# Fitting a Minibinder to a PilZ Domain Protein

An exposed β-strand poses a mixed chemical problem: its backbone needs hydrogen-bond partners, while its nonpolar side chains are best shielded from water. The site on this target, a PilZ domain-containing protein from Pseudomonadota, combined such a strand with neighboring loops and a helix bearing polar and charged groups. The starting binder was a helical miniprotein of 74 residues.

Target sequence: MSQIDPNETQTMFKPVHRDRRALPRVTLSCPGKVILPGGDVVNVMIYDLSRDGLQIRCGKKAAHAINPSGKAVKDGAAPLEIQVLFYVPLDSGKGRVKAKGKLMYFSLIAPDIVTLGLKFKSISSSGVEHLRSVVKSALEAL

Starting binder sequence: MPSLEELEKESKRLRRRKVGTLKELEKNYKKLKKLLKEVETYMKEEGKSKKAKKLHKDVVKAVEFFEDLLKRNQ

Predicted complex (target, then binder):
Amino acid sequence: MSQIDPNETQTMFKPVHRDRRALPRVTLSCPGKVILPGGDVVNVMIYDLSRDGLQIRCGKKAAHAINPSGKAVKDGAAPLEIQVLFYVPLDSGKGRVKAKGKLMYFSLIAPDIVTLGLKFKSISSSGVEHLRSVVKSALEAL
Amino acid sequence: MPSLEELEKESKRLRRRKVGTLKELEKNYKKLKKLLKEVETYMKEEGKSKKAKKLHKDVVKAVEFFEDLLKRNQ
């Protein structure tokens, strides 16, 4: 369940300052969901959204539910794939983004807050356009 | 002996380190366990201030998190 007002979400978006190597990126903070293989849903927060990936922030129990095997990313096996669903603010309302990401890393940003770094494997066609639009809108608000 | 401030800084550094492989996970876990011993020694020798107790709790939680992950990867 989203606990963020779309208008409030727009005010939380903050563009990343220009990077010499890449296109502008935005740091986003919005609610999202991880859809588990059995269909159950885990509520999370989405951070550091770009065209290439995002970070998930969640509690220890949620992180365990998302990665119950504790699988590390680069042990010679295929990375764990995580399905995420979230809505980004657009001028016309909310844009639905459904994506599959590969788990690349994790960390413990606070004692009870886990971060999971995802690199996109696939994104819905409309999701790609929504991400492009939210980055453009965030940069224009500077 | 490290100061409390230095121990707090190391705790944040180790917790926030991005780990992606089993080898990185094991390495970071070992460093966190060493840090836990250093914090406990600090508290024994310098006292159990409010900040020291909080740091100890934070490091224990981090050790437990990485230990659980390591056990699941065995």

All structures and binding effects described here were computed, and no binder was made or assayed. Each candidate carried one mutation in the binder and was compared with the template, the best design up to that point.

## 1. Candidate K18V

Binder Lys18, in the loop after the first helix, rested against target Tyr105. When K18V was introduced into the template, predicted binding declined sharply, and the mutation was discarded. No reliable bound structure emerged. Lysine can lay its long methylene chain across an aromatic ring, and the short, branched valine probably lacked the reach.

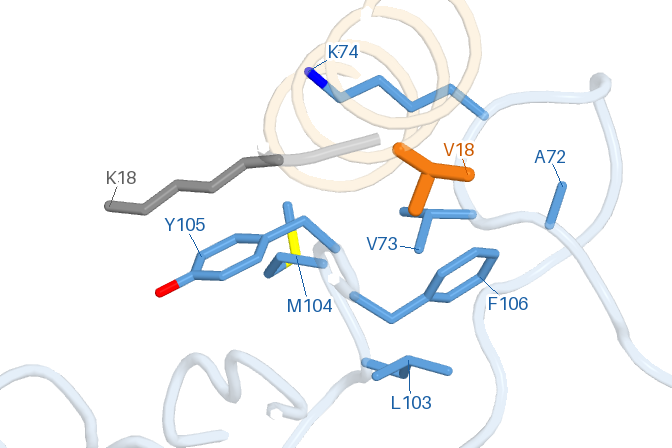
K18V laid onto the template's pose near target Tyr105 and Phe106, with the old side chain in gray, the new one in orange and target residues in blue. The close-ups each come from a single predicted structure, whose polar contacts are dashed; only those that persist from model to model count as bonds in the text.

## 2. Candidate V19I

Binder Val19, in the same loop, formed a main-chain hydrogen bond with target Phe106 and packed against it. Set against the template, V19I was predicted to bind more strongly, and it became the new template.

Ile19 kept both interactions. Binder Phe65 and Phe66 now also reached Phe106, although binder Lys61 lost its packing against target Asp112. Isoleucine retains valine's β-branch and adds one carbon, which may have tightened the nonpolar cluster around the ring.

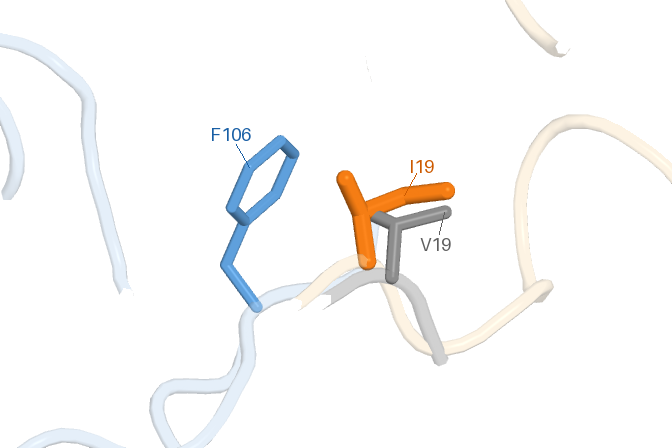
V19I beside target Phe106.

## 3. Candidate G20I

Binder Gly20 joined the loop to target Val73 through a main-chain hydrogen bond. Carrying G20I, the binder was impaired in predicted binding, so glycine stayed.

Ile20 kept that bond and added backbone bonding and packing with target Lys74, but binder Phe66 lost touch with target Phe106. A branched residue may have restricted a loop that relied on glycine's flexibility, at a cost the new contacts did not repay.

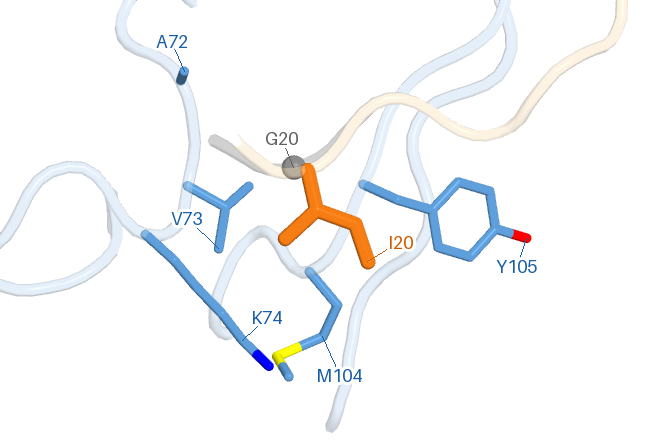
G20I near target Val73 and Lys74.

## 4. Candidate R15E

Binder Arg15, in the first helix, lay against target Leu108 and shared a backbone hydrogen bond with it. With R15E in place, modeled binding declined, and the template was retained.

Glu15 preserved the backbone bond but packed against target Ile109 instead, while binder Phe66 gained contact with Leu108. Glutamate is shorter, oppositely charged and unable to donate side-chain hydrogen bonds, which plausibly made it a poorer partner for the strand's backbone carbonyls.

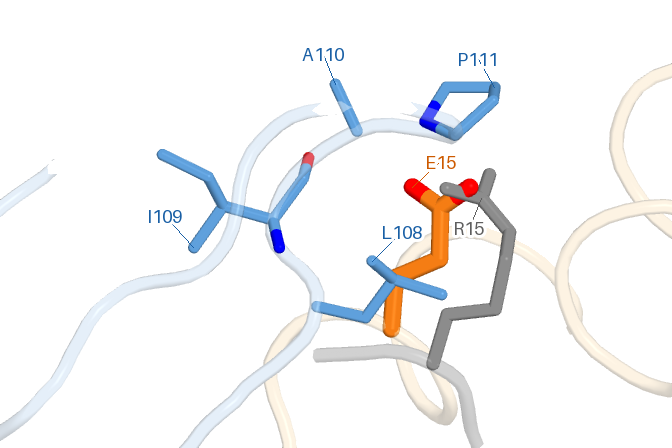
R15E alongside target Leu108 through Pro111.

## 5. Candidate S11D

Binder Ser11, earlier in the first helix, had no persistent contact with the target. Relative to the template, S11D gave stronger predicted binding and was carried forward.

Asp11 did not engage the target either, but binder Arg15 now touched target Ile109 and Ala110, hydrogen-bonding to the latter's backbone. Arg15 gave up its main-chain bond with target Leu108, and the bonds from binder Lys61 to target Asp112 and binder Arg72 to target Asn67 also disappeared. A carboxylate one helical turn from Arg15 may have oriented that side chain, though these mixed changes did not clearly explain the gain.

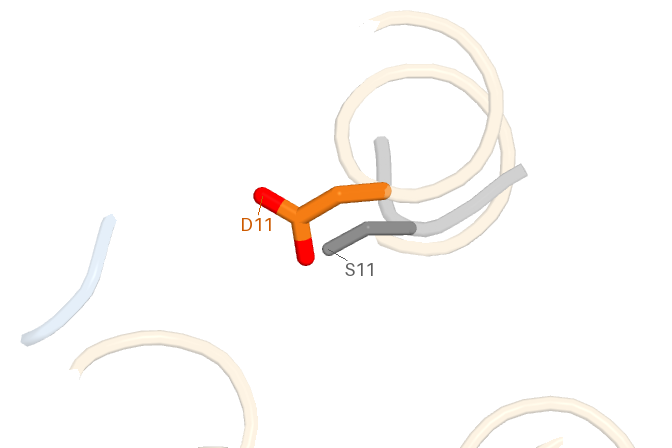
S11D, with no target residue near enough to be drawn.

## 6. Candidate L25F

Binder Leu25, in the second helix, packed against target Phe106. Bearing L25F, the binder was severely impaired in computed binding, and leucine was kept. The complex could not be modeled with confidence. Although aromatic rings often pair well, a rigid phenyl group was probably too large for the space already enclosed around Phe106.

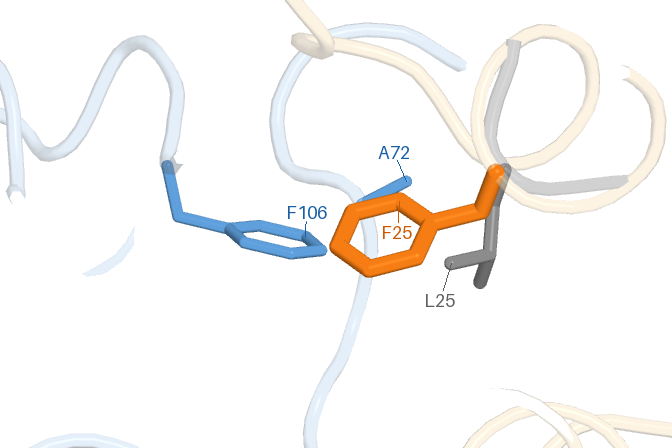
L25F laid onto the template's pose near target Ala72 and Phe106.

## 7. Candidate A62T

Binder Ala62, in the third helix, only grazed target Leu108. When A62T was introduced, predicted binding improved, and the template became S11D/V19I/A62T.

Thr62 packed against Leu108, apparently filling a gap that alanine had left. Binder Arg15 recovered its main-chain bond with Leu108 and bonded to the backbone of target Ile109, giving up its packing there and its bond to target Ala110. Binder Lys61 gained contact with target Pro111, while binder Arg17 lost a backbone bond to target Ser107.

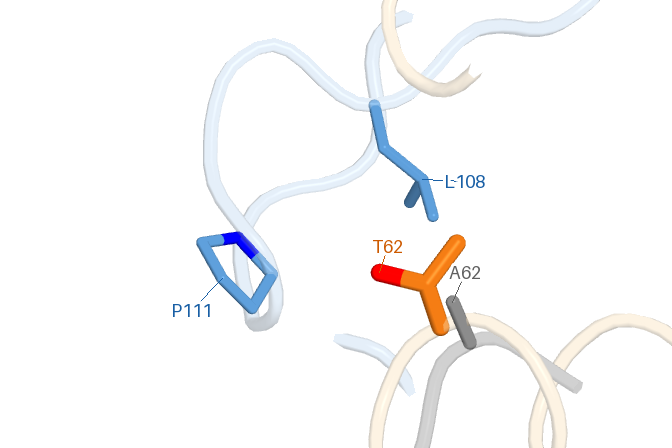
A62T beside target Leu108 and Pro111.

## 8. Candidate T21L

Binder Thr21, in the loop, made only glancing contact with target Val73 and Asp75. Compared with the template, T21L was predicted to bind far more weakly and was dropped. No dependable pose was obtained, and the sparse original contacts offered little explanation. Leucine may have crowded the target's loop, or removed a hydroxyl that helped to start the binder's second helix.

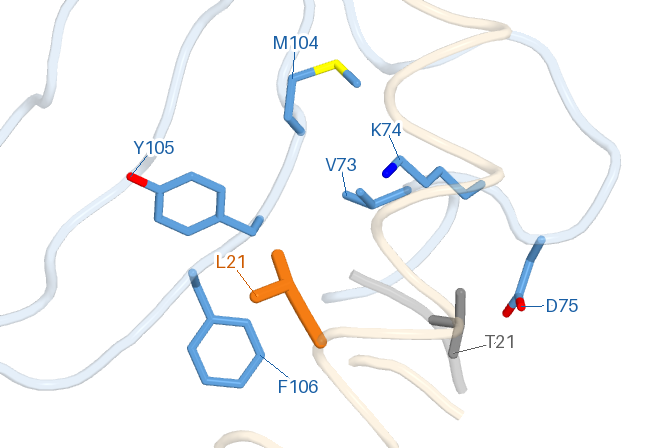
T21L laid onto the template's pose near target Val73, Lys74 and Asp75.

## 9. Candidate L69M

Binder Leu69, in the third helix, touched target Gly70 and Phe106. Carrying L69M, the binder was essentially unchanged in predicted binding, and the template stood. Met69 lost Gly70 but still covered Phe106, suggesting that a flexible nonpolar chain of similar size could do the main job.

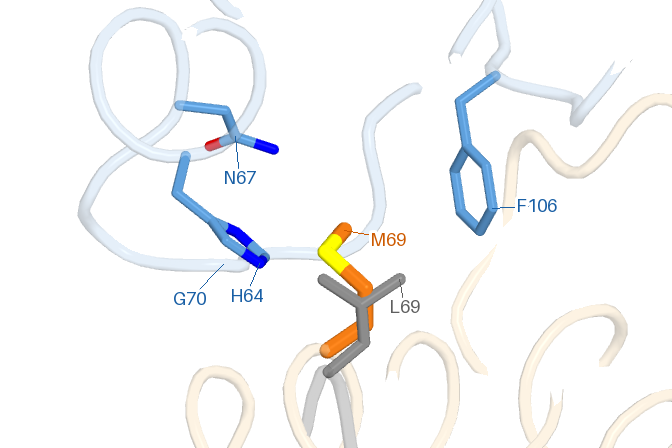
L69M near target Gly70 and Phe106.

## 10. Candidate I19R

Binder Ile19 supplied both backbone hydrogen bonding and packing to target Phe106. When I19R was introduced, computed binding fell steeply, so isoleucine remained. The binder could no longer be placed reliably. Since valine had served here and isoleucine had done better, the position appeared to call for a compact hydrocarbon. Arginine would have pushed a long, charged group into the nonpolar cluster.

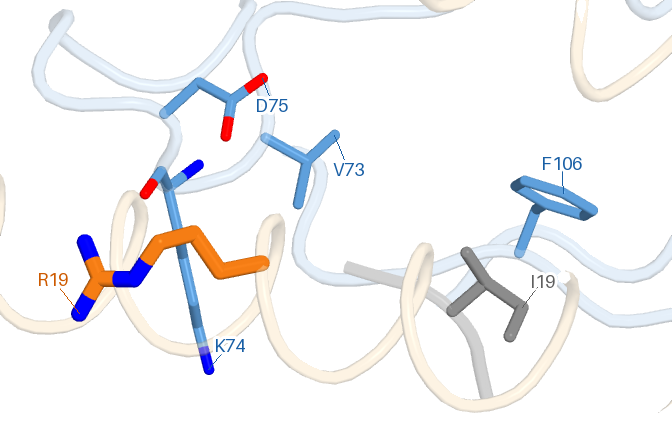
I19R laid onto the template's pose near target Phe106 and Val73 through Asp75.

## 11. Candidate R72H

Binder Arg72, near the end of the third helix, lay against target His64 and Ser69 and hydrogen-bonded to the backbone of target Pro68. R72H and the template were about equivalent in predicted binding, and the mutation was not adopted.

His72 packed against Pro68 and Ser69 without the hydrogen bond. Binder Leu69 gained contact with His64 and Ser69, and binder Gly20 bonded to the backbone of target Ala72. Meanwhile, binder Thr62 lost target Leu108, and binder Asp68 lost its bond to His64. These gains and losses seemingly balanced.

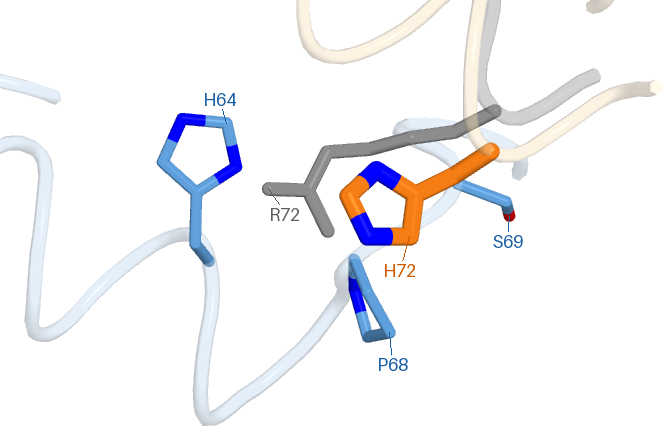
R72H near target His64, Pro68 and Ser69.

## 12. Candidate R15F

Binder Arg15 now hydrogen-bonded to the backbone of target Leu108 and Ile109, and lay against target Leu108, Ala110 and Pro111. With R15F, the binder was greatly impaired in modeled binding, and arginine was kept.

Phe15 retained the main-chain bond with Leu108 and packed along Leu108, Ile109 and Ala110. However, the side-chain hydrogen bonds vanished, and binder Thr62 lost contact with Leu108. Together with R15E, this suggested that packing could not replace a long hydrogen-bond donor.

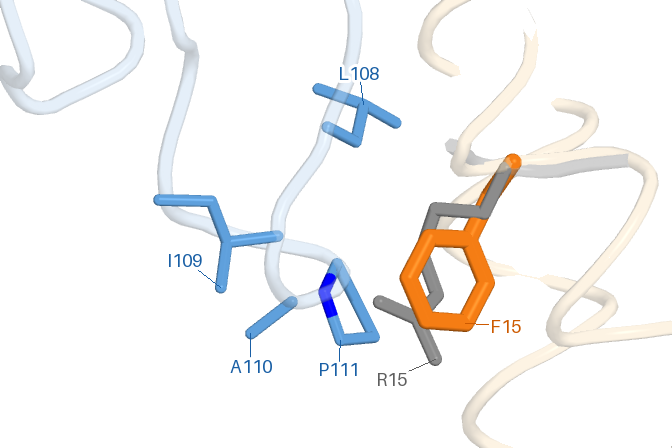
R15F alongside target Leu108 through Pro111.

## 13. Candidate D68N

Binder Asp68, in the third helix, hydrogen-bonded to target His64. When D68N was introduced, predicted binding held steady, and the template was left alone. Asn68 made no lasting target contact, and binder Asn73 lost touch with target Lys71. Binder Arg72 took over the bonding to His64, which may have compensated.

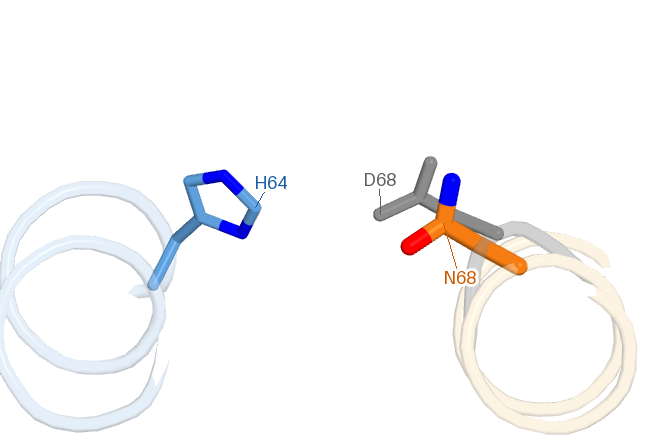
D68N beside target His64.

## 14. Candidate R17A

Binder Arg17, in the loop, only brushed target Phe106 and Ser107. Against the template, R17A was comparable in expected binding and was not carried forward. Ala17 brushed the same residues, implying that the long side chain had contributed little. Farther away, binder Arg72 bonded to target His64, and binder Asn73 to the backbone of target Ser69.

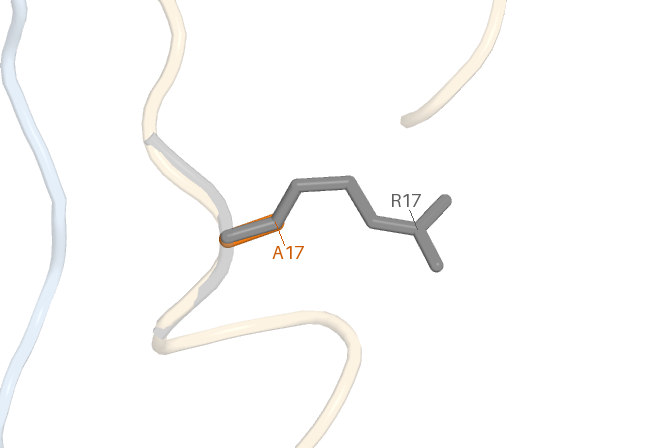
R17A, shown without target residues because none lay close enough.

## 15. Candidate T21S

Binder Thr21 still sat at the fringe of target Val73 and Asp75. Carrying T21S, the binder was about unchanged in predicted binding, and threonine stayed.

Ser21 lightly touched target Val73 and Lys74. Binder Arg72 replaced binder Asp68 in bonding to target His64 and also bonded to the backbone of target Asn67, while binder Asn73 lost target Lys71. The contrast with leucine suggested that small size, a hydroxyl, or both mattered at position 21.

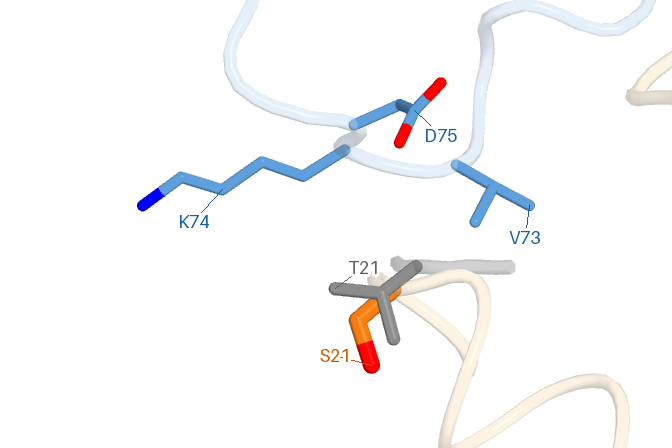
T21S near target Val73, Lys74 and Asp75.

## 16. Candidate F65T

Binder Phe65, in the third helix, spanned target Lys60, His64, Phe106, Leu108 and Val114. When F65T was introduced, predicted binding deteriorated greatly, and the mutation was rejected. No credible bound arrangement was found. A small, partly polar threonine presumably could not fill the broad space between the target's helix and strands.

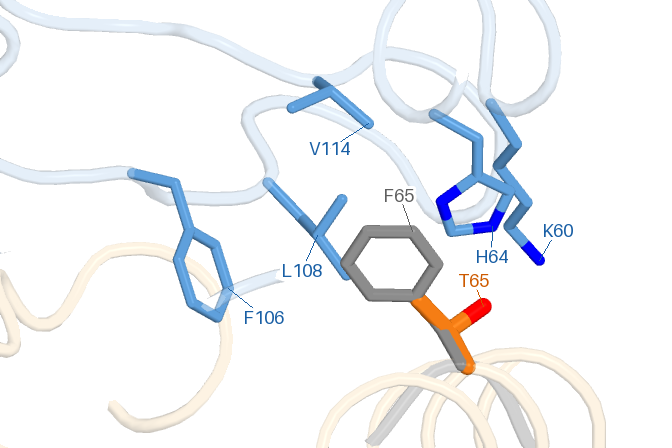
F65T laid onto the template's pose among target Lys60, His64, Phe106, Leu108 and Val114.

## 17. Candidate R16K

Binder Arg16, at the end of the first helix, skimmed target Ser107, Leu108 and Ile109. R16K matched the template in computed binding and was not adopted.

Lys16 skimmed the same stretch, as seemed reasonable for an exchange of long cations at the periphery. Binder Gly20 gained a backbone bond with target Lys74, and binder Arg72 again replaced binder Asp68 in bonding to target His64.

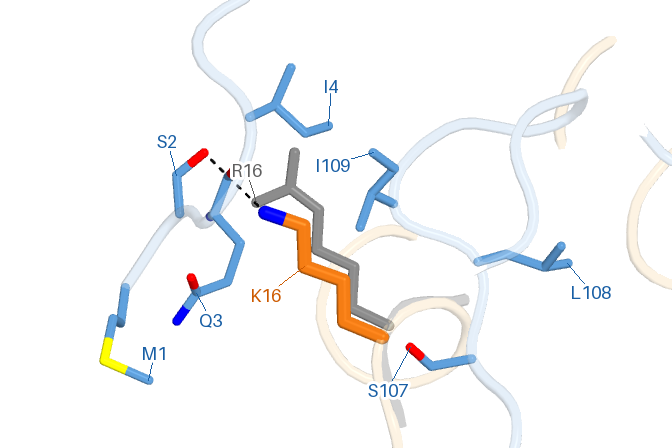
R16K near target Ser107 through Ile109 and Met1 through Ile4.

## The resulting design

The best design was S11D/V19I/A62T. It was predicted to bind far better than the starting binder, and its interface was modeled with confidence.

Final binder sequence: MPSLEELEKEDKRLRRRKIGTLKELEKNYKKLKKLLKEVETYMKEEGKSKKAKKLHKDVVKTVEFFEDLLKRNQ

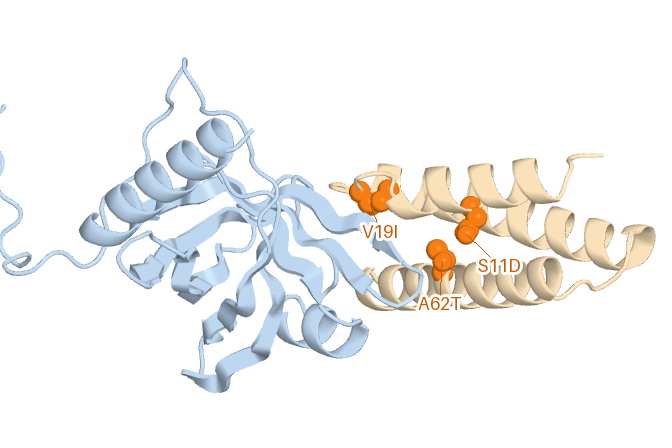
The final complex, with the target in pale blue, the binder in pale orange and the side chains changed by S11D/V19I/A62T as orange spheres.

## What the target asked of a binder

The predictions favored close nonpolar packing around target Phe106 and Leu108. On the binder, this meant a large ring at position 65, a branched hydrocarbon at 19, leucine at 25, leucine or methionine at 69, and threonine over alanine at 62.

Along the target's strand, they favored backbone pairing through binder positions 15 and 19, arginine at 15 to donate further hydrogen bonds, and lysine at 18 against target Tyr105. Aspartate at binder position 11 seemed to help indirectly. The binder's loop fared best with glycine at 20 and threonine or serine at 21, whereas positions 16, 17, 68 and 72 tolerated the substitutions tried.

The changes to avoid, by these predictions, were shortening the binder's side chains at 18 or 65, adding bulk at 20, 21 or 25, placing a long charged group at 19, and exchanging Arg15 for an acidic or purely nonpolar residue.